The binder covers a surface of dynein light chain from teleost fish that centres on an exposed β-strand. A helix bearing charged side chains flanks the strand on one side, and a patch of aromatic residues and the end of the chain lie on the other. The binder is an 89-residue miniprotein. All structures and binding outcomes here are predictions, with no measured affinities behind them.

Target sequence: MAETAESKKEEADYKRLHSFPLIRHTDMPEEMRVETMELCVTACEKFATNNESAAKMIKESMDKKFGSSWHVVIGEGFGFEVTHEVKNLLYMFFGGSLAVCVWKCS

Starting binder sequence: MIFELLYGDLAVIKDSDDPKTISVAKKKAGENGVYFQFDAEALIKELKERPGHITFEFPKVRVTITSEQLADLIEELIELAREWREANN

Predicted complex (target, then binder):
């Protein structure tokens, strides 16, 4: 039985939403935002079952690419008050439920 | 070598092979737990510049710690990691 074009589009949209990052907040310029998002996605894909390692990889990558220093958090259901020195912060979701936040140290 | 100090349900963690990073998580966090990976030197500086209370929220757990207490834990972990590296070089 063939799927309708509308049904296939809905399935593809669902997969894209659940496979791609969803940026919730950032003050990064567009180029930096894209590069940072790609670094986060790469780490989350590589360490899909190890949030500690994923966050460590993101921090190392950000330190190398944009200079030291960066803080990172990954997980579901966290809260943390970021300091008022909110410079170059990106807050995104990966895979619908995993939150990733990366921000530059003051 | 992994060093860990506890403050209630908060774990502060130092890997002696990663001199730049301090990890914070809920005590006994699993592979898919919430992990903060902070820059150690920057965090200590920030904590000393802004004394006060810091609250870490994890699923079903909230831990509040003072800036001074957290900085002290981090500094102790850094010293433990340094002593380990020197003894095992």
């Amino acid at each position: 039985m063939a799927e309708t074009a509308e049904s296939k589009k809905e399935e593809a949209d669902y997969k894209r939403l659940h496979s791609f990052p969803l940026i919730r907040h950032t003050d990064m310029p567009e180029e930096m935002r894209v590069e940072t998002m790609e670094l986060c996605v790469t780490a989350c894909e590589k360490f899909a079952t190890n949030n500690e390692s994923a966050a460590k990889m993101i921090k190392e990558s950000m330190d190398k690419k944009f200079g030291s220093s960066w803080h990172v958090v990954i997980g579901e259901g966290f809260g943390f008050e970021v300091t008022h020195e909110v410079k170059n912060l990106l807050y995104m979701f990966f895979g619908g439920s995993l939150a990733v936040c990366v921000w530059k140290c003051s | 070598m992994i060093f860990e100090l506890l403050y209630g349900d908060l774990a502060v963690i130092k890997d002696s092979d990663d001199p730049k990073t301090i990890s914070v998580a809920k005590k006994k966090a699993g592979e898919n737990g919430v992990y903060f990976q902070f820059d150690a030197e920057a965090l200590i500086k920030e904590l000393k510049e802004r004394p006060g209370h810091i609250t870490f929220e994890f699923p079903k757990v909230r831990v509040t710690i003072t800036s001074e207490q957290l900085a002290d834990l981090i500094e102790e972990l850094i010293e433990l990691a340094r002593e380990w590296r020197e003894a095992n070089n």

In the starting model, the binder's fourth strand pairs with the target's backbone at Val72 and Ile74. Binder Tyr35 and Gln37 face the target helix, while Phe36 and Phe38 point the other way, toward target Phe80. The loop before this strand, the first helix and the fifth strand also reach the target. Each variant is built on and compared with the working design, meaning the best so far.

The first variant combines E31P, in the loop before the fourth strand, with K45R, in the first helix, and is a better predicted binder. Pro31 keeps the backbone hydrogen bond that glutamate makes to target Asn51, and its ring may stiffen the loop. Lys45 only grazes target Ser106, whereas arginine hydrogen-bonds to that residue's backbone. Either substitution could account for the gain, and both enter the working design.

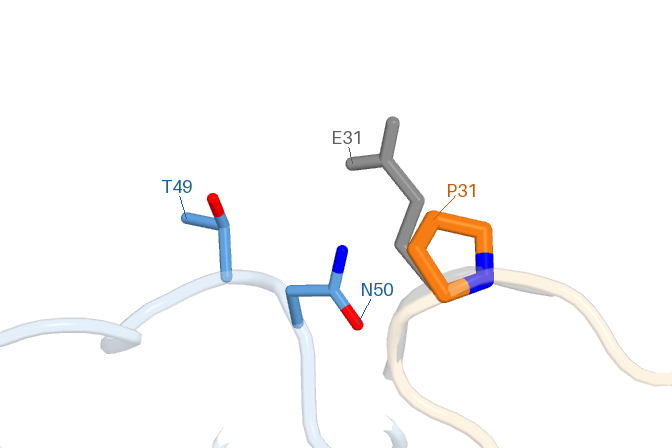
E31P near target Thr49 and Asn50, with the old side chain in gray, the new one in orange and target residues in blue. Here and below, any dashes link polar atoms that lie close in one sampled model; the text follows the consensus of the predictions, so the two can differ.

With P31N in the loop, Q37W in the fourth strand and A42Q in the first helix, the design is far less likely to bind, by the model. No reliable pose emerges. Binder Gln37 normally lies against target Ala55 and Lys56 and hydrogen-bonds to the backbone of Glu52. Tryptophan may be too bulky there, although its effect cannot be separated from losing the proline or enlarging Ala42 near target Ser69 and His71.

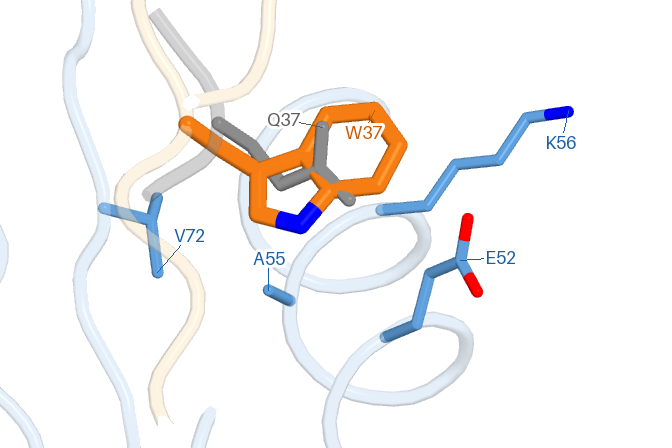
Q37W with target Glu52, Ala55, Lys56 and Val72.

Y35W, alone in the fourth strand, is predicted to boost binding. Like tyrosine, tryptophan rests on target Asn51 and Glu52 and keeps the backbone pairing with Ile74. Binder Pro31 also gains a backbone hydrogen bond to target Glu52. The larger ring plausibly covers the start of the target helix more fully and helps seat the neighbouring loop. Trp35 is carried forward.

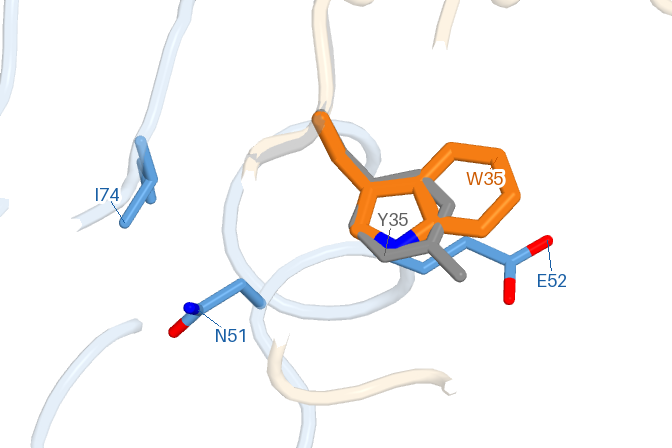
Y35W with target Asn51, Glu52 and Ile74.

L43Y, in the first helix, gives a far poorer predicted binder. Leucine brushes target His71, and tyrosine makes only glancing contact with His71 and Phe80. Meanwhile binder Asp39 and Ala42 come away from target Cys105, and Pro31 loses its bond to target Glu52. In this background, the larger side chain appears to shift the binder without gaining a firm contact. The working design keeps leucine.

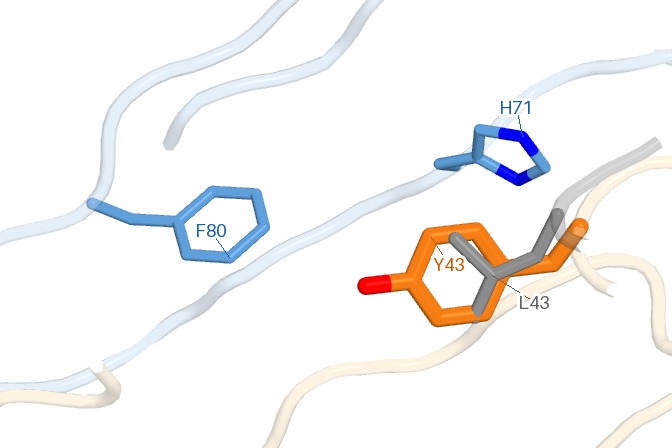
L43Y with target His71 and Phe80.

Pairing K28G, in a loop, with K48R, in the first helix, leaves predicted binding about the same. Neither position engages the target consistently before or after substitution, which fits the neutral result. Neither change is adopted.

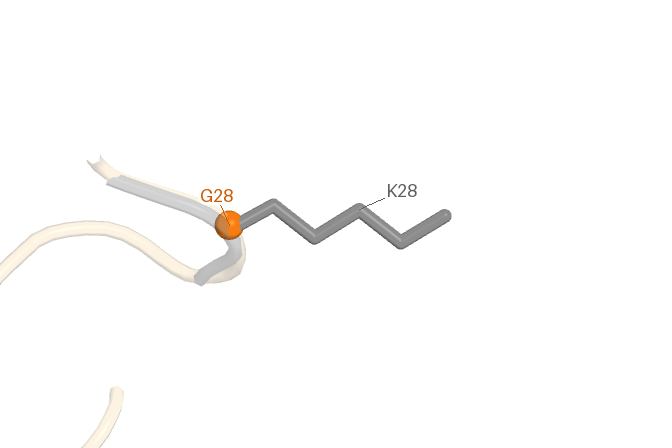
K28G, with no target residue near enough to be drawn.

The loop substitution K20R, together with F36R and D39N in the fourth strand, is predicted to diminish binding sharply. The model cannot place this variant with confidence. Binder Phe36 normally sits against target Val73 and Phe80, a nonpolar site likely to suit arginine poorly. Asparagine at 39 removes the charge behind a salt bridge to target Lys59, a residue that binder Lys20 only skims. Either strand substitution is a plausible cause, but neither is isolated.

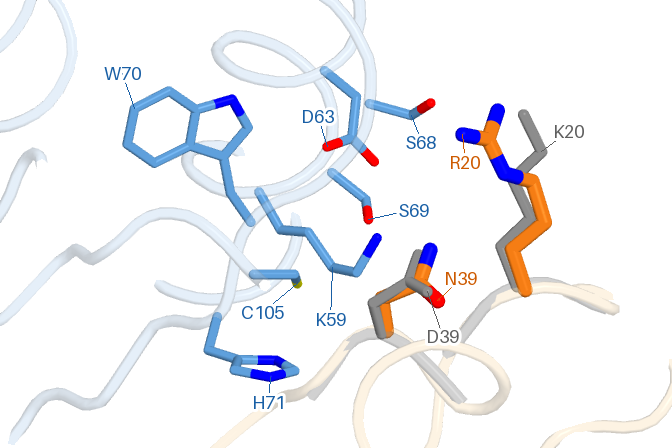
D39N and K20R laid onto the earlier design's pose, with target residues including Lys59, Asp63, Ser69 and His71.

A variant carrying F38Y in the fourth strand and F56V and F58G in the fifth is a much poorer predicted binder, with no dependable pose. In the working design, Phe38 nestles among target His71, Phe80 and Trp103, Phe56 also meets target Phe80, and Phe58 lies at the fringe near target Gly77. Adding a hydroxyl and removing two rings probably disrupts this aromatic cluster, and glycine may also weaken the binder's own sheet.

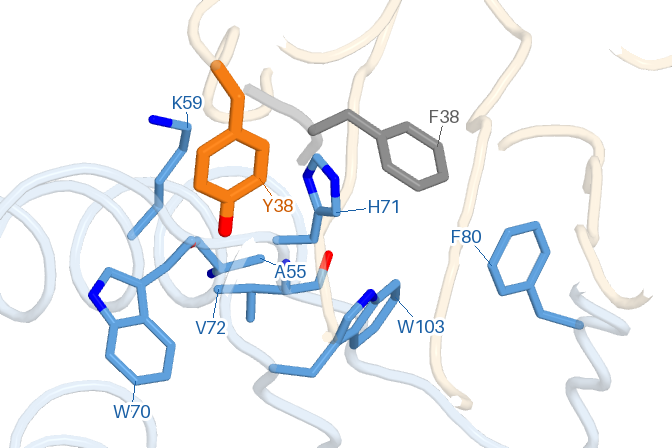
F38Y laid onto the earlier design's pose, with target residues including His71, Phe80 and Trp103.

K28G on its own makes no appreciable difference to predicted binding. Neither lysine nor glycine at this loop position has a lasting contact with the target, and the working design stays as it is.

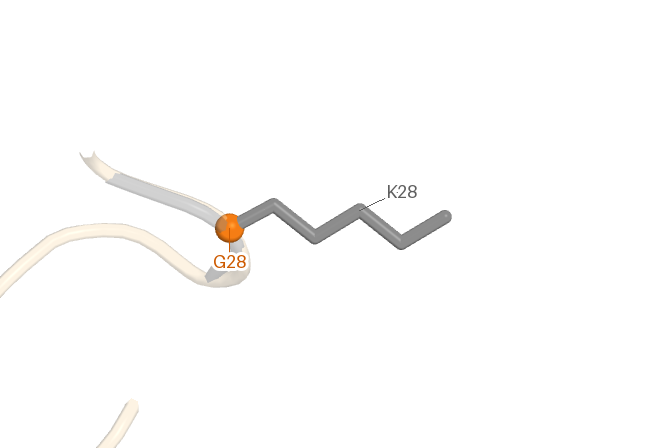
The K28G site, with no target residue within drawing range.

Combining K28G and L43Y with H53L, in the fifth strand, makes the design more likely to bind, by the model. Tyr43 now settles against target His71, and binder Arg50 gains contact with target Thr83. Binder Glu46 takes over from Asp39 and Ala42 against target Cys105, while giving up its hydrogen bond to the Ser106 backbone. Positions 28 and 53 make no steady target contact before or after.

Alone, K28G is neutral and L43Y is strongly unfavorable, so the effect of tyrosine depends on its company. Leu53 might alter the binder's internal packing to accommodate the ring, but the contacts do not establish this. All three substitutions join the working design.

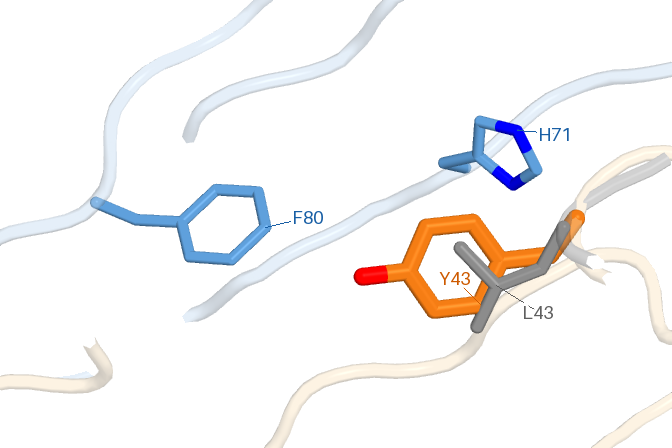
L43Y in the combined variant, with target His71 and Phe80.

F36D, in the fourth strand, is predicted to diminish binding greatly. The phenyl ring's contacts with target Val73 and Phe80 disappear, aspartate finds no stable partner, and the binder adopts a different pose. As a single substitution, this points directly to the importance of position 36, probably because a small charged group cannot cover the nonpolar patch and is costly to bury.

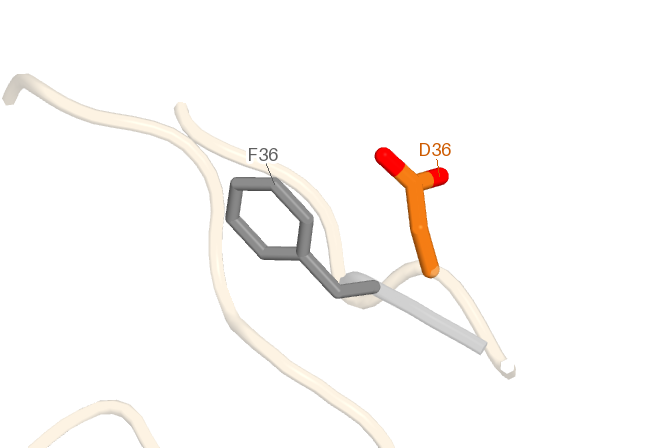
F36D with the earlier binder laid onto the variant's pose and no target residue close enough to draw.

N32V in the loop and F38M in the fourth strand together yield a far poorer predicted binder. Its placement on the target is uncertain. Binder Asn32 normally hydrogen-bonds to the backbone of target Thr49 and Asn50, which a valine side chain cannot do. Methionine remains nonpolar but lacks the flat ring that meets target His71, Phe80 and Trp103. Both losses may contribute.

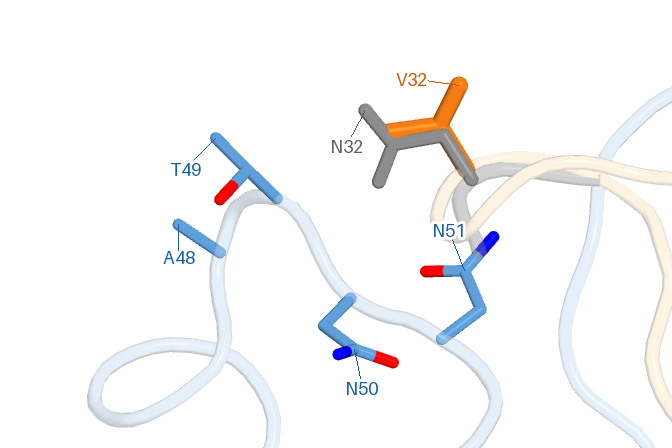
N32V with target Ala48, Thr49, Asn50 and Asn51.

With G33Q in the loop, D39Y in the fourth strand and F56M in the fifth, the model finds binding much less likely and offers no trustworthy pose. Binder Gly33 hydrogen-bonds through its backbone to target Asn51, perhaps in a conformation that a side chain would strain. Tyrosine at 39 cannot form the salt bridge to target Lys59, and methionine at 56 removes a ring from beside target Phe80. Their separate costs are unknown.

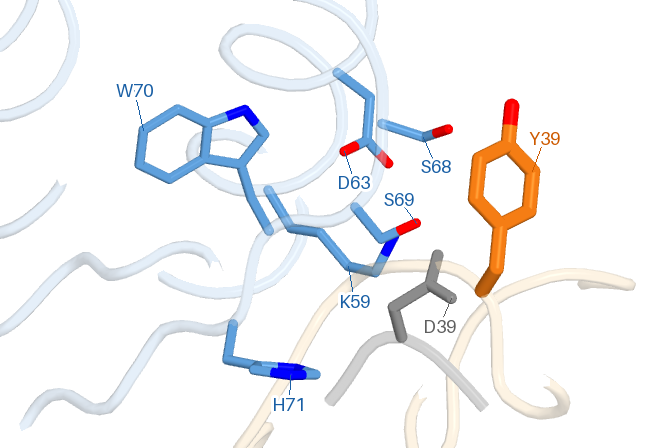
D39Y laid onto the earlier design's pose, with target residues including Lys59, Asp63, Ser69 and His71.

F38W in the fourth strand, with R50E in the loop after the first helix, gives a poorer predicted binder. Trp38 retains target His71 and Trp103 but loses Phe80, as do binder Ile54 and Phe56. Glu50 loses the hydrogen bond and packing that arginine has with target Thr83. Binder Asp39 gains a hydrogen bond to target Ser69 and, with Ala42, replaces Glu46 against target Cys105. The larger ring may push the sheet away from Phe80, though the loss at Thr83 could matter as well.

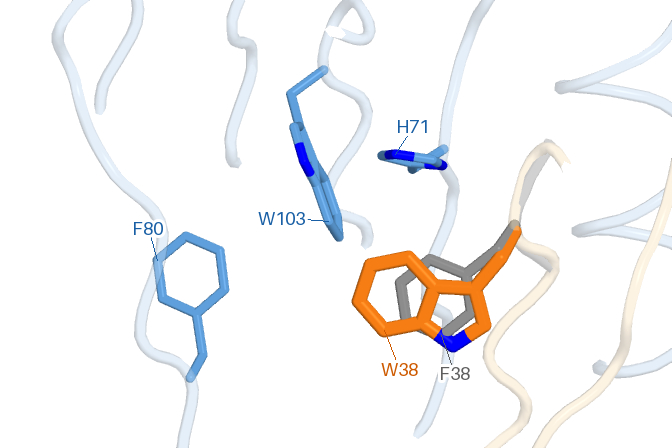
F38W with target His71, Phe80 and Trp103.

G33E in the loop, E46D in the first helix and F56Q in the fifth strand are together predicted to diminish binding severely. Without a credible pose, only the old contacts offer clues. Glutamate replaces the glycine beside target Asn51, aspartate shortens the side chain that reaches target Cys105, and glutamine puts a polar group next to target Phe80.

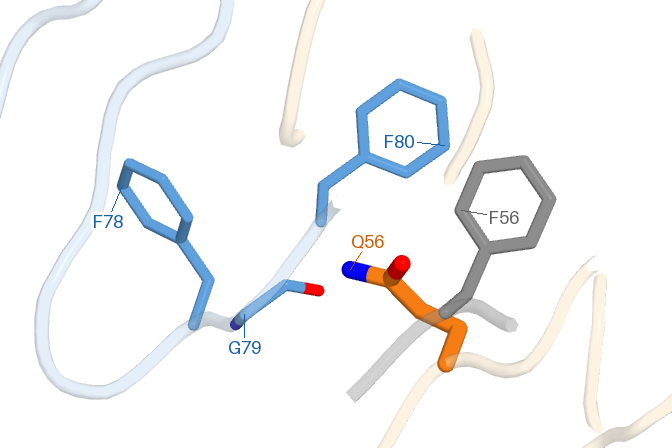
F56Q laid onto the earlier design's pose, with target Phe78, Gly79 and Phe80.

A42H, in the first helix, leaves the design about as likely to bind, by the model. Alanine lightly touches target Ser69 and His71, whereas histidine leans on Cys105. Binder Asp39 gains a hydrogen bond to target Ser69 and contact with Cys105, while binder Glu46 trades Cys105 for a bond to the target's Ser106 backbone. The added contacts bring no clear benefit, and Ala42 stays.

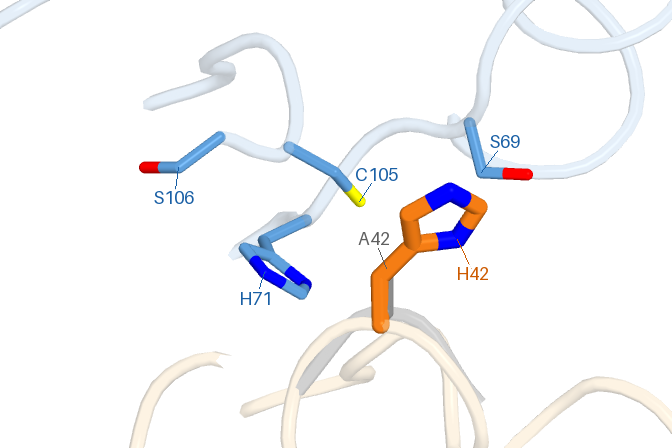
A42H with target Ser69, His71, Cys105 and Ser106.

The variant with F36W in the fourth strand and A42P in the first helix is a far poorer predicted binder. Trp36 keeps target Val73 but loses Phe80, and binder Asp15 loses its salt bridge to target Lys56. Pro42 rests on target Ser69, which also gains a hydrogen bond from binder Asp39. Tryptophan may fit the site badly, proline may distort the helix, or both.

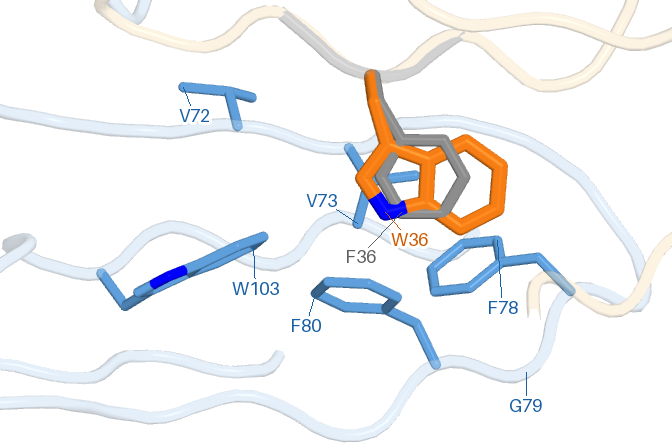
F36W with target residues including Val73, Phe78, Phe80 and Trp103.

N32F in the loop and E46P in the first helix are predicted to diminish binding steeply, and no convincing complex results. Phenylalanine cannot reproduce the side-chain hydrogen bonds from binder Asn32 to target Thr49 and Asn50. Proline replaces the glutamate that meets target Cys105 and, lacking a backbone NH, may break the helix. The two effects cannot be told apart.

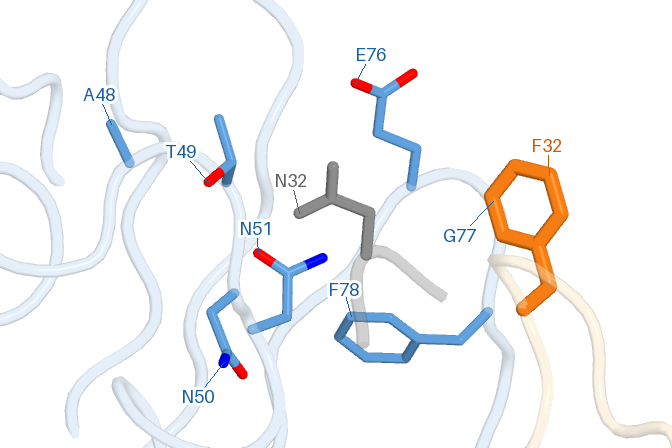
N32F laid onto the earlier design's pose, with target residues including Thr49, Asn50 and Asn51.

The best design overall carries K28G, E31P, Y35W, L43Y, K45R and H53L. It is a far better predicted binder than the start, and its interface is modelled with confidence.

Final binder sequence: MIFELLYGDLAVIKDSDDPKTISVAKKGAGPNGVWFQFDAEAYIRELKERPGLITFEFPKVRVTITSEQLADLIEELIELAREWREANN

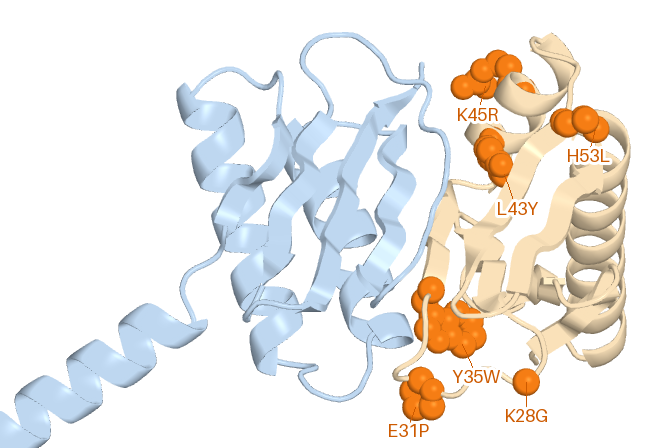
The whole final complex, with the target in pale blue, the binder in pale orange and side chains that differ from the start as orange spheres.

Against this target, the predictions favor a binder strand that pairs with target Val72 and Ile74 and presents two distinct faces. Toward the target helix, they favor tryptophan at binder position 35 and retain glutamine at 37, with binder Asp39 pairing with target Lys59, and binder Asp15 and Asp18 with target Lys56. Toward the aromatic patch, they favor phenylalanine at 36, 38 and 56, gathered with Ile54 around target Phe80. The evidence is most direct for positions 35 and 36, which are each tested by a single substitution.

In the loop before the strand, the favored design has Pro31, Asn32 and Gly33 hydrogen-bonding around the start of the target helix. In the binder's first helix, position 42 tolerates histidine, while Tyr43 is favored only in the combination with Gly28 and Leu53. The predictions argue against charge at 36 and, with less certainty because the substitutions come in groups, against resizing the phenylalanines or making them polar, placing large rings at 37 or 39, replacing Asn32 or Gly33, and putting proline in the first helix.